# Reading a Recombinase Surface, One Substitution at a Time

Target, a resolvase/invertase-type recombinase catalytic domain-containing protein from Clostridia: MKRVWIYSRIANAENLNDVYLIGQERSLKKLAEQHCFSIVGYSRDIGSGLNLNRKGLKEIENAISVNAIDTVIVKDMSRIGRNVFDVLSLLRDWKEQGIELLTADEL

Starting design, an antibody Fv made of a VH and a VL domain: VH: EVQLVESGGGLMRPGGSLKLSCAASGFTFSKYRMSWVRQTPEKRLEWVAYISTSEDYKYYADTEKGRFTISRDNAKNTLYLQLSSLKIEDTAMYYCVRLTGGSGNGEYWGQGTSVTVSS VL: DIKMTQSPSSMYASLGERVTFTCKASQDTKNVVSWFQQRPGKSPKTLIYRASNLADGVPSRFSGSGSGQDYSLTISSLEYEDMGVYFCLQDFGKSLTFGGGTKLELK

Here is the predicted structure of the unmutated complex.
Amino acid sequence: MKRVWIYSRIANAENLNDVYLIGQERSLKKLAEQHCFSIVGYSRDIGSGLNLNRKGLKEIENAISVNAIDTVIVKDMSRIGRNVFDVLSLLRDWKEQGIELLTADEL
Amino acid sequence: EVQLVESGGGLMRPGGSLKLSCAASGFTFSKYRMSWVRQTPEKRLEWVAYISTSEDYKYYADTEKGRFTISRDNAKNTLYLQLSSLKIEDTAMYYCVRLTGGSGNGEYWGQGTSVTVSS
Amino acid sequence: DIKMTQSPSSMYASLGERVTFTCKASQDTKNVVSWFQQRPGKSPKTLIYRASNLADGVPSRFSGSGSGQDYSLTISSLEYEDMGVYFCLQDFGKSLTFGGGTKLELK
């Protein structure tokens, strides 16, 4: 049984930030429940994704440090970031630590 | 072949200080959480501390009460434990332990280094 | 902290018998439980990790089961080299917690 963290990110949509973040989170929660995953936590960020120095991603790193999760779920890889090299480097580091990334369309 | 080799143990008086080292080889050290675990003369296993894949996150058992510091040097593939204000109850075999990771096959234990604290 | 209660402290069995060790956690460990064997004069050796995964090089007569708060290690047919002390460990969250151990001896 996977121990999962649900991560959501949007670029700033002003008054619609909560609507879009709740939408991602709700959809991913439903997918995780359909697969009988154990949901450990959620985090979210509002930002362009141009770098990986974000509070919601740091919460994932903290969860990894205490061995709380083995899986991160996102809508798609662009939620992690917009720089492909940075994203792939992070995902390789996660995989080497035993952390799997899943996207909504893979589920 | 995975190897963990502890060193730095010895005979100490109460109040003393000691630094333990663990040399790691045969795996990518920087990708694993690492721990110190001790075994008392009564053969109980007691967790002492663990550290994340970097120096960013360190966690300690309440029993050490701020007297011990865990650290790592990923460039040298070495784990450390600084023991301070030693007490008789710190007498134990101290093991370096590689915790479970993505490419690991469960926890891996070193051979241990002995610490004896007596007056 | 999650407490791990391991019982009994000593166990006697004959060669060829099925032997079962138990550990009870004070709260849900999300199946992050390992089992170790310690032979006299040796360091511990991992048998099972994440409740049910057999470590490499461990004989198939060893198996792990359980979830939530209750975990078991089974030796399907006891062999002479299985004598020693068996420990459980939980590694979910900020602390690691060991059971008190069960010593396995021949009748």

Recombinases of this family cut and rejoin DNA. The patch of interest here is mostly polar. The target's Lys58, Asn62 and Ser65 lie on helical stretches, as do Asp93, Glu96 and Gln97, while Asn67, Ala68 and Gly98 sit in loops and Arg3 lies on a strand.

In the starting design, VH covers most of the helical surface. Its Tyr57 and Tyr59 reach Asn62 and Ser65, Lys31 lies against Glu96, and Gly102 pairs with Gln97 backbone to backbone. VL covers the neighboring edge: Lys30 meets Arg3 and Ser38, and the loop from Asp91 to Gly93 follows the target from Asn67 to Val66.

Every structure and every verdict below is computed; none comes from a laboratory. Each trial is compared with the incumbent, the best design so far. Residues are numbered sequentially along each chain, not by an antibody scheme.

## Trial 1: VH Tyr57Leu + VL Asp91Ser

This trial changes VH Tyr57 in CDR-H2 to leucine and VL Asp91 in CDR-L3 to serine. Together they are predicted to be strongly harmful, so the starting design remains the incumbent. Tyr57 had rested against the target's Glu61, Asn62 and Ser65, while the backbone of Asp91 hydrogen-bonded to Asn67. The model finds no dependable placement for the variant, so its new contacts are unknown. One possible reason is that leucine is greasy and cannot hydrogen-bond, a poor match for polar neighbors. The pair cannot be separated.

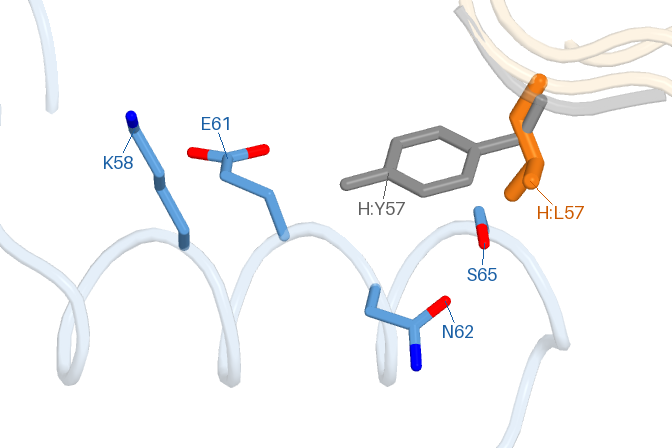
VH Tyr57Leu laid onto the earlier design's pose, with the old side chain in gray, the new one in orange, and target residues Lys58, Glu61, Asn62 and Ser65 in blue. The close-ups each come from a single predicted structure, whose polar contacts are dashed; the discussion ignores those that don't recur across predictions.

## Trial 2: VH Lys31Tyr

In CDR-H1, VH Lys31 becomes tyrosine. The substitution is predicted to be helpful, and it joins the incumbent. Both side chains lie against the target's Glu96. Lysine's positive charge looks like the natural partner for that acid, yet tyrosine is preferred, and the contacts do not show why.

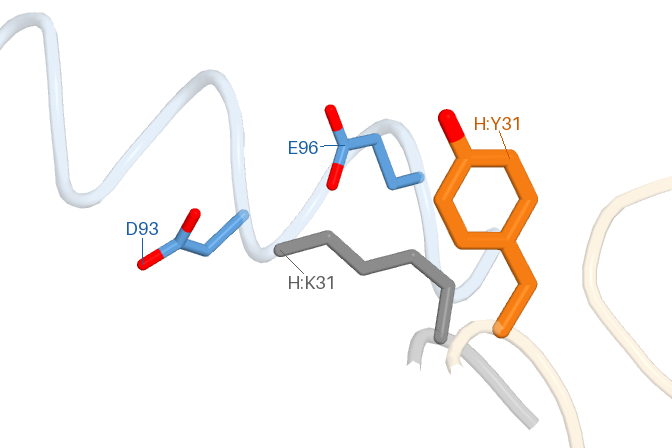
VH Lys31Tyr beside target residues Asp93 and Glu96.

## Trial 3: VH Tyr31Phe + VH Tyr57Ile

Here the new Tyr31 becomes phenylalanine and Tyr57 becomes isoleucine, both in VH. The combination is predicted to be strongly harmful, and the incumbent stands. Before the change, Tyr31 lay against Glu96, and Tyr57 covered Glu61, Asn62 and Ser65. Afterward the predicted pose is too uncertain to read. Both substitutions remove a hydroxyl group from a polar neighborhood, which may be part of the cause, but neither can be blamed alone.

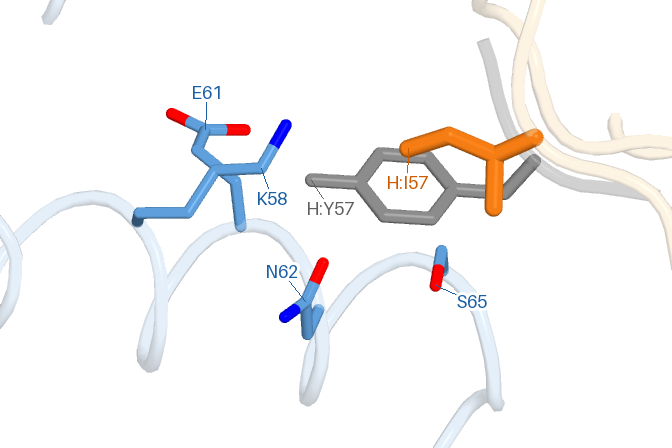
VH Tyr57Ile near target residues Lys58, Glu61, Asn62 and Ser65.

## Trial 4: VH Tyr50Ser + VH Tyr59Phe

Two CDR-H2 tyrosines change: VH Tyr50 to serine and VH Tyr59 to phenylalanine. The model considers the pair strongly harmful, and it is discarded. In the incumbent, Tyr50 makes only light contact with Ser65 and Val66, whereas Tyr59 hydrogen-bonds to Ser65 and lies against Val66. No trustworthy pose emerges for the variant. Phenylalanine cannot supply the hydroxyl that tyrosine offers, a plausible contribution, though the loss of Tyr50 may matter too.

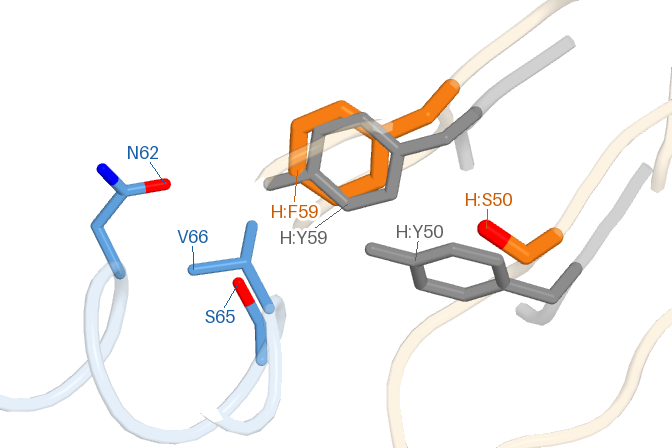
VH Tyr59Phe and VH Tyr50Ser with target residues Asn62, Ser65 and Val66.

## Trial 5: VH Tyr57Asn + VH Gly101Ser

VH Tyr57 is now replaced by asparagine, and Gly101 in CDR-H3 by serine. As a pair they are predicted to be helpful, and both enter the incumbent. Tyr57 had broad contact with Glu61, Asn62 and Ser65. Asn57 gives up Glu61 but hydrogen-bonds to Asn62 and still touches Ser65. At position 101, slight contact with Gln97 widens to slight contact with Asn67, Gln97 and Gly98. A compact polar side chain plausibly suits Asn62, but the credit remains shared.

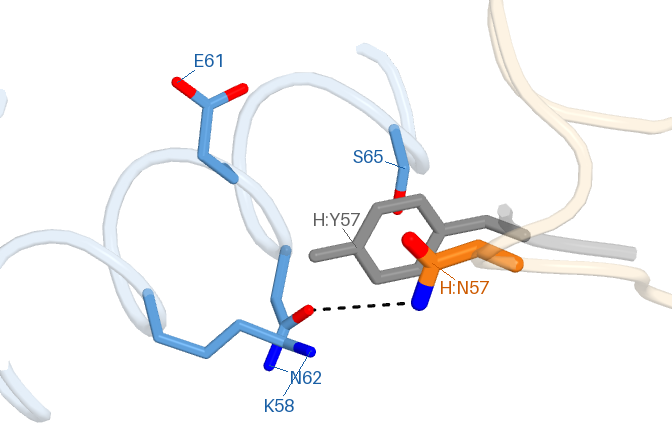
VH Tyr57Asn with target residues Lys58, Glu61, Asn62 and Ser65.

## Trial 6: VL Gly93His + VL Lys94Arg

Attention moves to CDR-L3, where VL Gly93 becomes histidine and Lys94 becomes arginine. The outcome is predicted to be strongly harmful, leaving the incumbent unchanged. Gly93 pairs with Val66 backbone to backbone, and Lys94 only grazes the same target residue. The variant's pose cannot be relied on. Since arginine keeps lysine's positive charge, the bulk added at glycine is the likelier problem, but this trial does not test it separately.

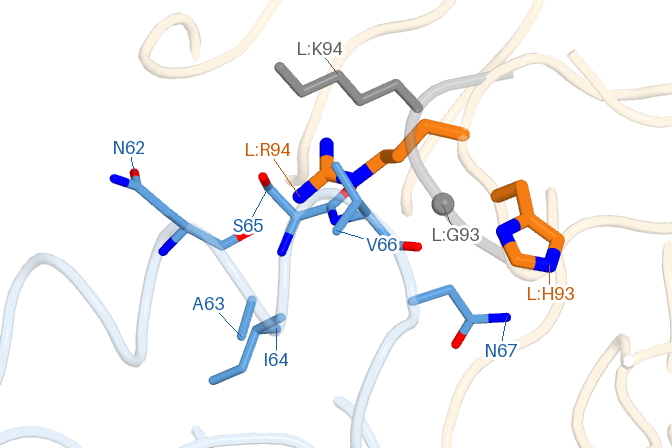
VL Lys94Arg and VL Gly93His laid onto the earlier design's pose, with target residues Asn62 through Asn67.

## Trial 7: VH Tyr59Phe

VH Tyr59 changes to phenylalanine again, this time alone. The substitution is predicted to be harmful, though not drastically, and the incumbent keeps its tyrosine. Phe59 still lies against Val66 but loses the hydrogen bond to Ser65. Elsewhere, Tyr31 gains contact with Gln97 while Asn57 loses its hydrogen bond to Asn62. The two side chains differ only by a hydroxyl, so the likely lesson is that this group earns its place.

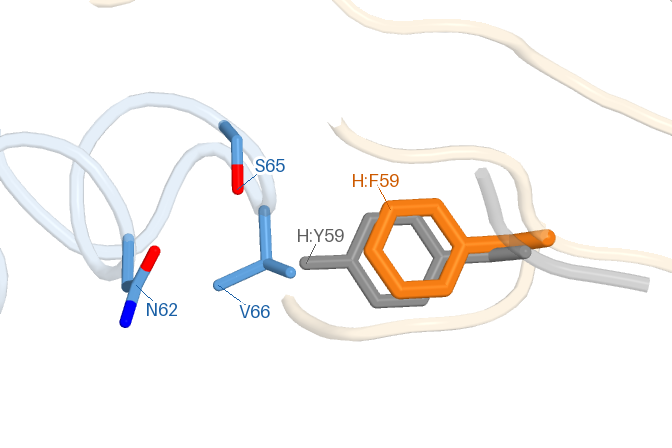
VH Tyr59Phe with target residues Asn62, Ser65 and Val66.

## Trial 8: VH Asn57Tyr + VL Asp91Asn

This trial returns VH position 57 to tyrosine and changes VL Asp91 to asparagine. The model judges the combination strongly harmful, so the incumbent is kept. Oddly, the contacts look rich. Tyr57 hydrogen-bonds to the backbone of Lys58 and touches Glu61, Asn62 and Ser65, and Tyr59 gains a hydrogen bond to Asn62. The backbone of residue 91 still bonds to Asn67. The one listed loss is Ser52's contact with Ser65, which hardly accounts for so large a drop. Asparagine does remove aspartate's negative charge, but whether that matters is unresolved.

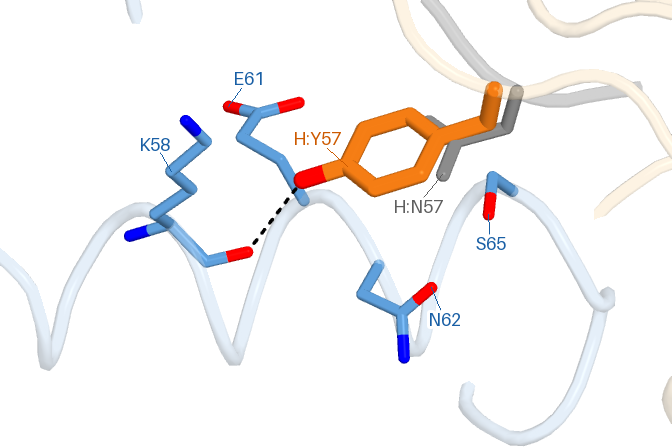
VH Asn57Tyr with target residues Lys58, Glu61, Asn62 and Ser65.

## Trial 9: VH Gly102Phe

In CDR-H3, VH Gly102 becomes phenylalanine. This single substitution is predicted to be strongly harmful and is not carried forward. In the incumbent, the glycine's backbone hydrogen-bonds to the target's Asn67. With phenylalanine, the model no longer commits to a pose. Glycine has no side chain, so a large aromatic ring probably demands room that this close contact lacks.

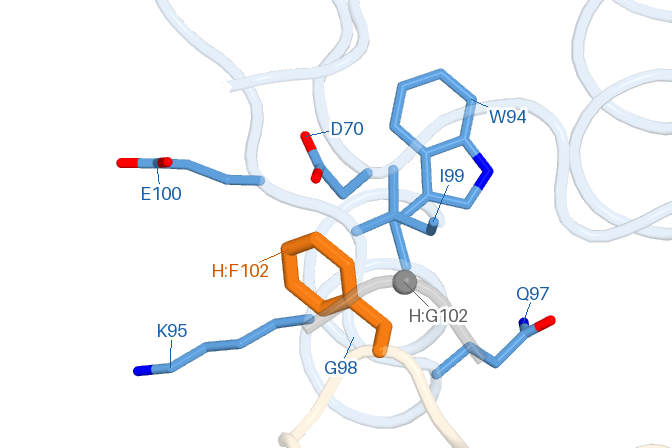
VH Gly102Phe laid onto the earlier design's pose, with target residues Asp70, Trp94, Lys95 and Gln97 through Glu100.

## Trial 10: VH Gly102Ser + VL Lys94Asp

Gly102 is exchanged for the much smaller serine, while VL Lys94 becomes aspartate. Together the changes are predicted to be strongly harmful, and the incumbent survives intact. Gly102 again starts with its backbone bond to Asn67, and Lys94 with its slight touch on Val66. The variant yields no pose worth interpreting. Even a small side chain may be too much at position 102, but the charge reversal in VL clouds the conclusion.

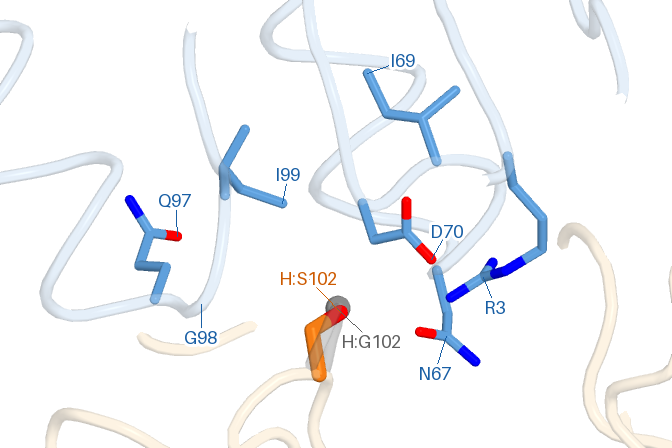
VH Gly102Ser with target residues Arg3, Asn67, Ile69, Asp70, Gln97, Gly98 and Ile99.

## Trial 11: VH Gly102Ala

Alanine is the smallest possible addition to Gly102, and here it is the only change. It is still predicted to be strongly harmful, so glycine stays. Ala102 rests against Asp70 and Gly98, but the backbone bond to Asn67 disappears. So do Arg33's contact with Ser65, Asn57's hydrogen bond to Asn62 and Ser103's backbone pairing with Gly98. The likeliest reading is that any side chain here disturbs a close backbone fit.

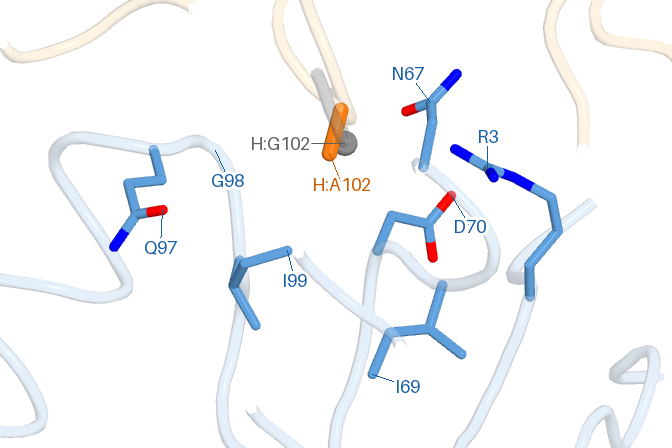
VH Gly102Ala with target residues Arg3, Asn67, Ile69, Asp70, Gln97, Gly98 and Ile99.

## Trial 12: VH Ser52Tyr + VL Phe92Arg

VH Ser52 in CDR-H2 becomes tyrosine, and VL Phe92 in CDR-L3 becomes arginine. The prediction is strongly harmful for the pair, and neither is kept. Ser52 had sat against Ser65, and Phe92 against Ala68. The modelled complex loses its definition, so no replacement contacts can be named. Tyrosine is far bulkier than serine, and arginine puts a charge beside a small nonpolar residue; either could be at fault.

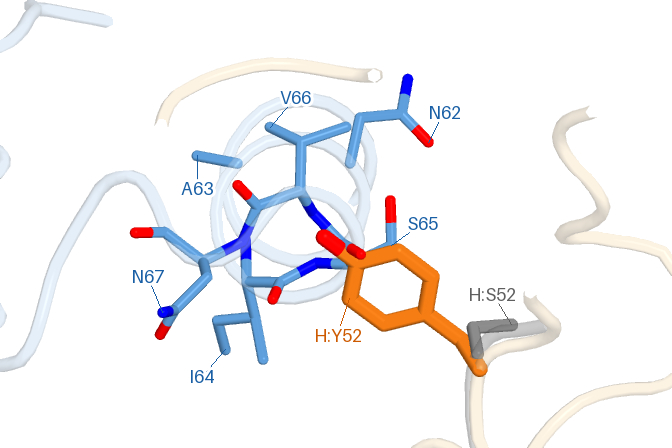
VH Ser52Tyr laid onto the earlier design's pose, with target residues Asn62 through Asn67.

## Trial 13: VH Tyr31Ile + VH Arg33Asn

Two CDR-H1 residues change in VH: Tyr31 to isoleucine and Arg33 to asparagine. The pair is predicted to be strongly harmful and goes no further. The incumbent's Tyr31 contacts Glu96, while Arg33 spans Ser65 and Asn67. The variant has no reliable pose. Isoleucine lacks tyrosine's ring and hydroxyl, and asparagine is shorter than arginine and uncharged, so lost reach and polarity may both contribute.

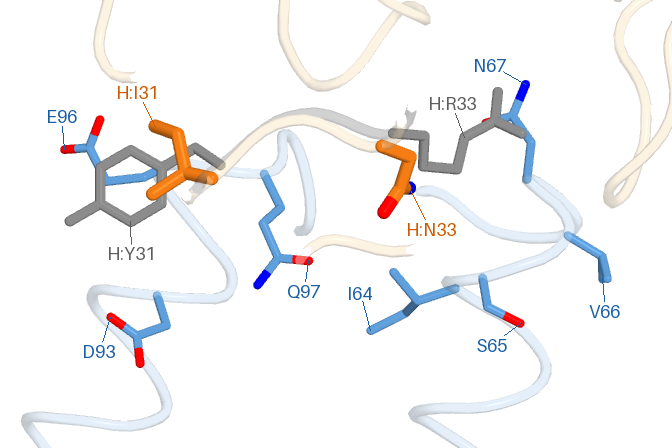
VH Tyr31Ile and VH Arg33Asn laid onto the earlier design's pose, with target residues Ile64 through Asn67, Asp93, Glu96 and Gln97.

## Trial 14: VH Thr53Gln

VH Thr53 in CDR-H2 becomes glutamine. On its own the substitution is predicted to be harmful, to a moderate degree, and threonine remains. Thr53 simply rests against the target's Gln97, whereas Gln53 hydrogen-bonds to it. Tyr31 also gains a hydrogen bond to Asp93 and contact with Gln97. Against these gains, Asn57 loses its hydrogen bond to Asn62. Perhaps the longer side chain unsettles its neighbors, but the contacts alone do not settle the matter.

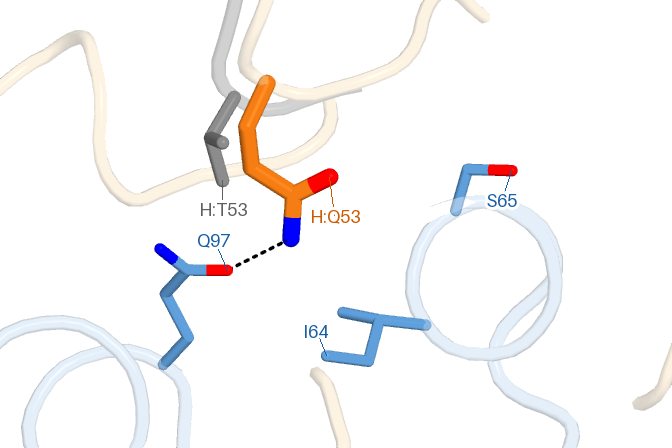
VH Thr53Gln with target residues Ile64, Ser65 and Gln97.

## Trial 15: VH Tyr59Trp + VH Thr100Ile

VH Tyr59 becomes tryptophan, and Thr100 in CDR-H3 becomes isoleucine. Together they are predicted to be strongly harmful, and the incumbent holds. Tyr59 had bonded to Ser65 and lain against Val66; Thr100 had only brushed Asn67. The variant's placement is unresolved. Tryptophan, like phenylalanine, lacks tyrosine's hydroxyl, which fits the earlier result at position 59, although Thr100Ile could add to the harm.

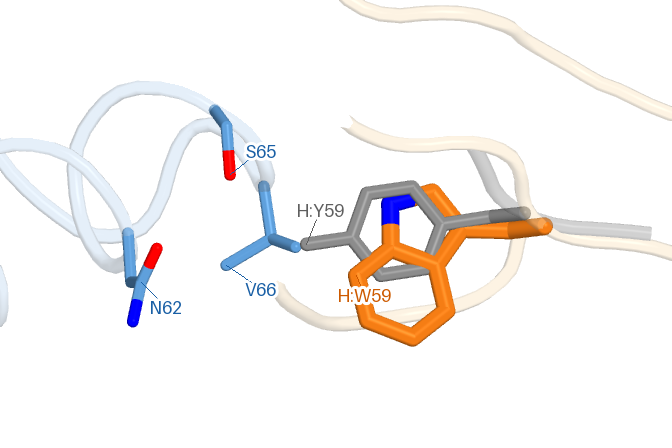
VH Tyr59Trp with target residues Asn62, Ser65 and Val66.

## Trial 16: VH Ser103Asn + VL Phe92Ile

VH Ser103 in CDR-H3 becomes asparagine, and VL Phe92 becomes isoleucine. The pair is predicted to be helpful, and both substitutions are adopted. Asn103 keeps the backbone pairing with Gly98 and adds contact with Asp70. Ile92 trades firm contact with Ala68 for light touches on Arg3, Val66, Asn67 and Ala68. The longer polar side chain near Asp70 is a reasonable explanation, but the share owed to Ile92 is unknown.

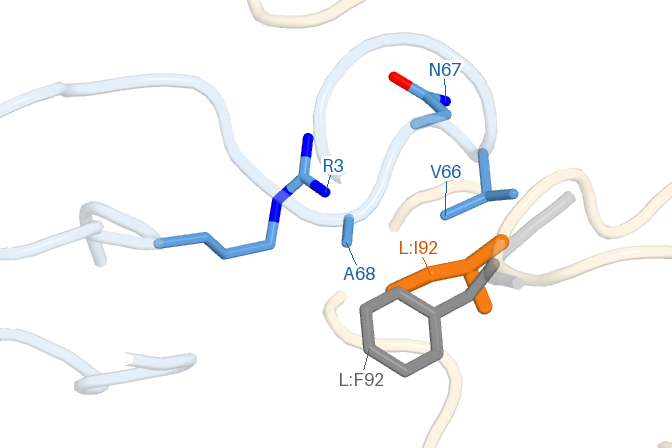
VL Phe92Ile with target residues Arg3, Val66, Asn67 and Ala68.

## The final design

The last incumbent is the overall best, predicted to be far better than the starting design. It carries VH Lys31Tyr, Tyr57Asn, Gly101Ser and Ser103Asn, plus VL Phe92Ile.

Final design: VH: EVQLVESGGGLMRPGGSLKLSCAASGFTFSYYRMSWVRQTPEKRLEWVAYISTSEDNKYYADTEKGRFTISRDNAKNTLYLQLSSLKIEDTAMYYCVRLTSGNGNGEYWGQGTSVTVSS VL: DIKMTQSPSSMYASLGERVTFTCKASQDTKNVVSWFQQRPGKSPKTLIYRASNLADGVPSRFSGSGSGQDYSLTISSLEYEDMGVYFCLQDIGKSLTFGGGTKLELK

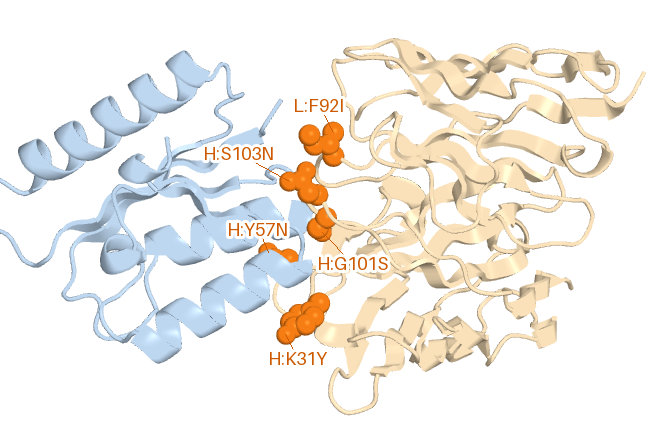
The whole final complex, with the target in pale blue, the binder in pale orange, and the side chains that differ from the start as orange spheres.

## What this target wants from a binder

The predictions favor a polar, closely fitted VH surface. Position 59 wants tyrosine, whose hydroxyl serves Ser65 while the ring covers Val66; phenylalanine alone is worse. Position 102 wants glycine, since even alanine alone is strongly harmful. Position 53 favors threonine over glutamine.

Position 31 favors tyrosine over lysine, facing Asp93, Glu96 and Gln97. Phenylalanine and isoleucine there appear only in losing pairs. At position 57, asparagine appears in a winning pair, while leucine, isoleucine and a return to tyrosine all sit in losing ones, so a compact polar residue is the best guess. Asparagine at 103, near Asp70, is promising on similarly shared evidence.

Other contacts are worth keeping, though less directly tested: VH Arg33 and Ser52 around Ser65, and VH Asp56, never varied, in a salt bridge with Lys58. On VL, Lys30 meets Arg3 and Ser38, while Asp91 and Gly93 hold Asn67 and Val66 through their backbones. Position 92 seems to accept isoleucine.

What the predictions advise against is bulk at Gly102 and loss of the Tyr59 hydroxyl. More tentatively, they disfavor greasy side chains at VH 31 and 57. An added hydrogen bond is no guarantee of improvement if it disturbs the contacts around it.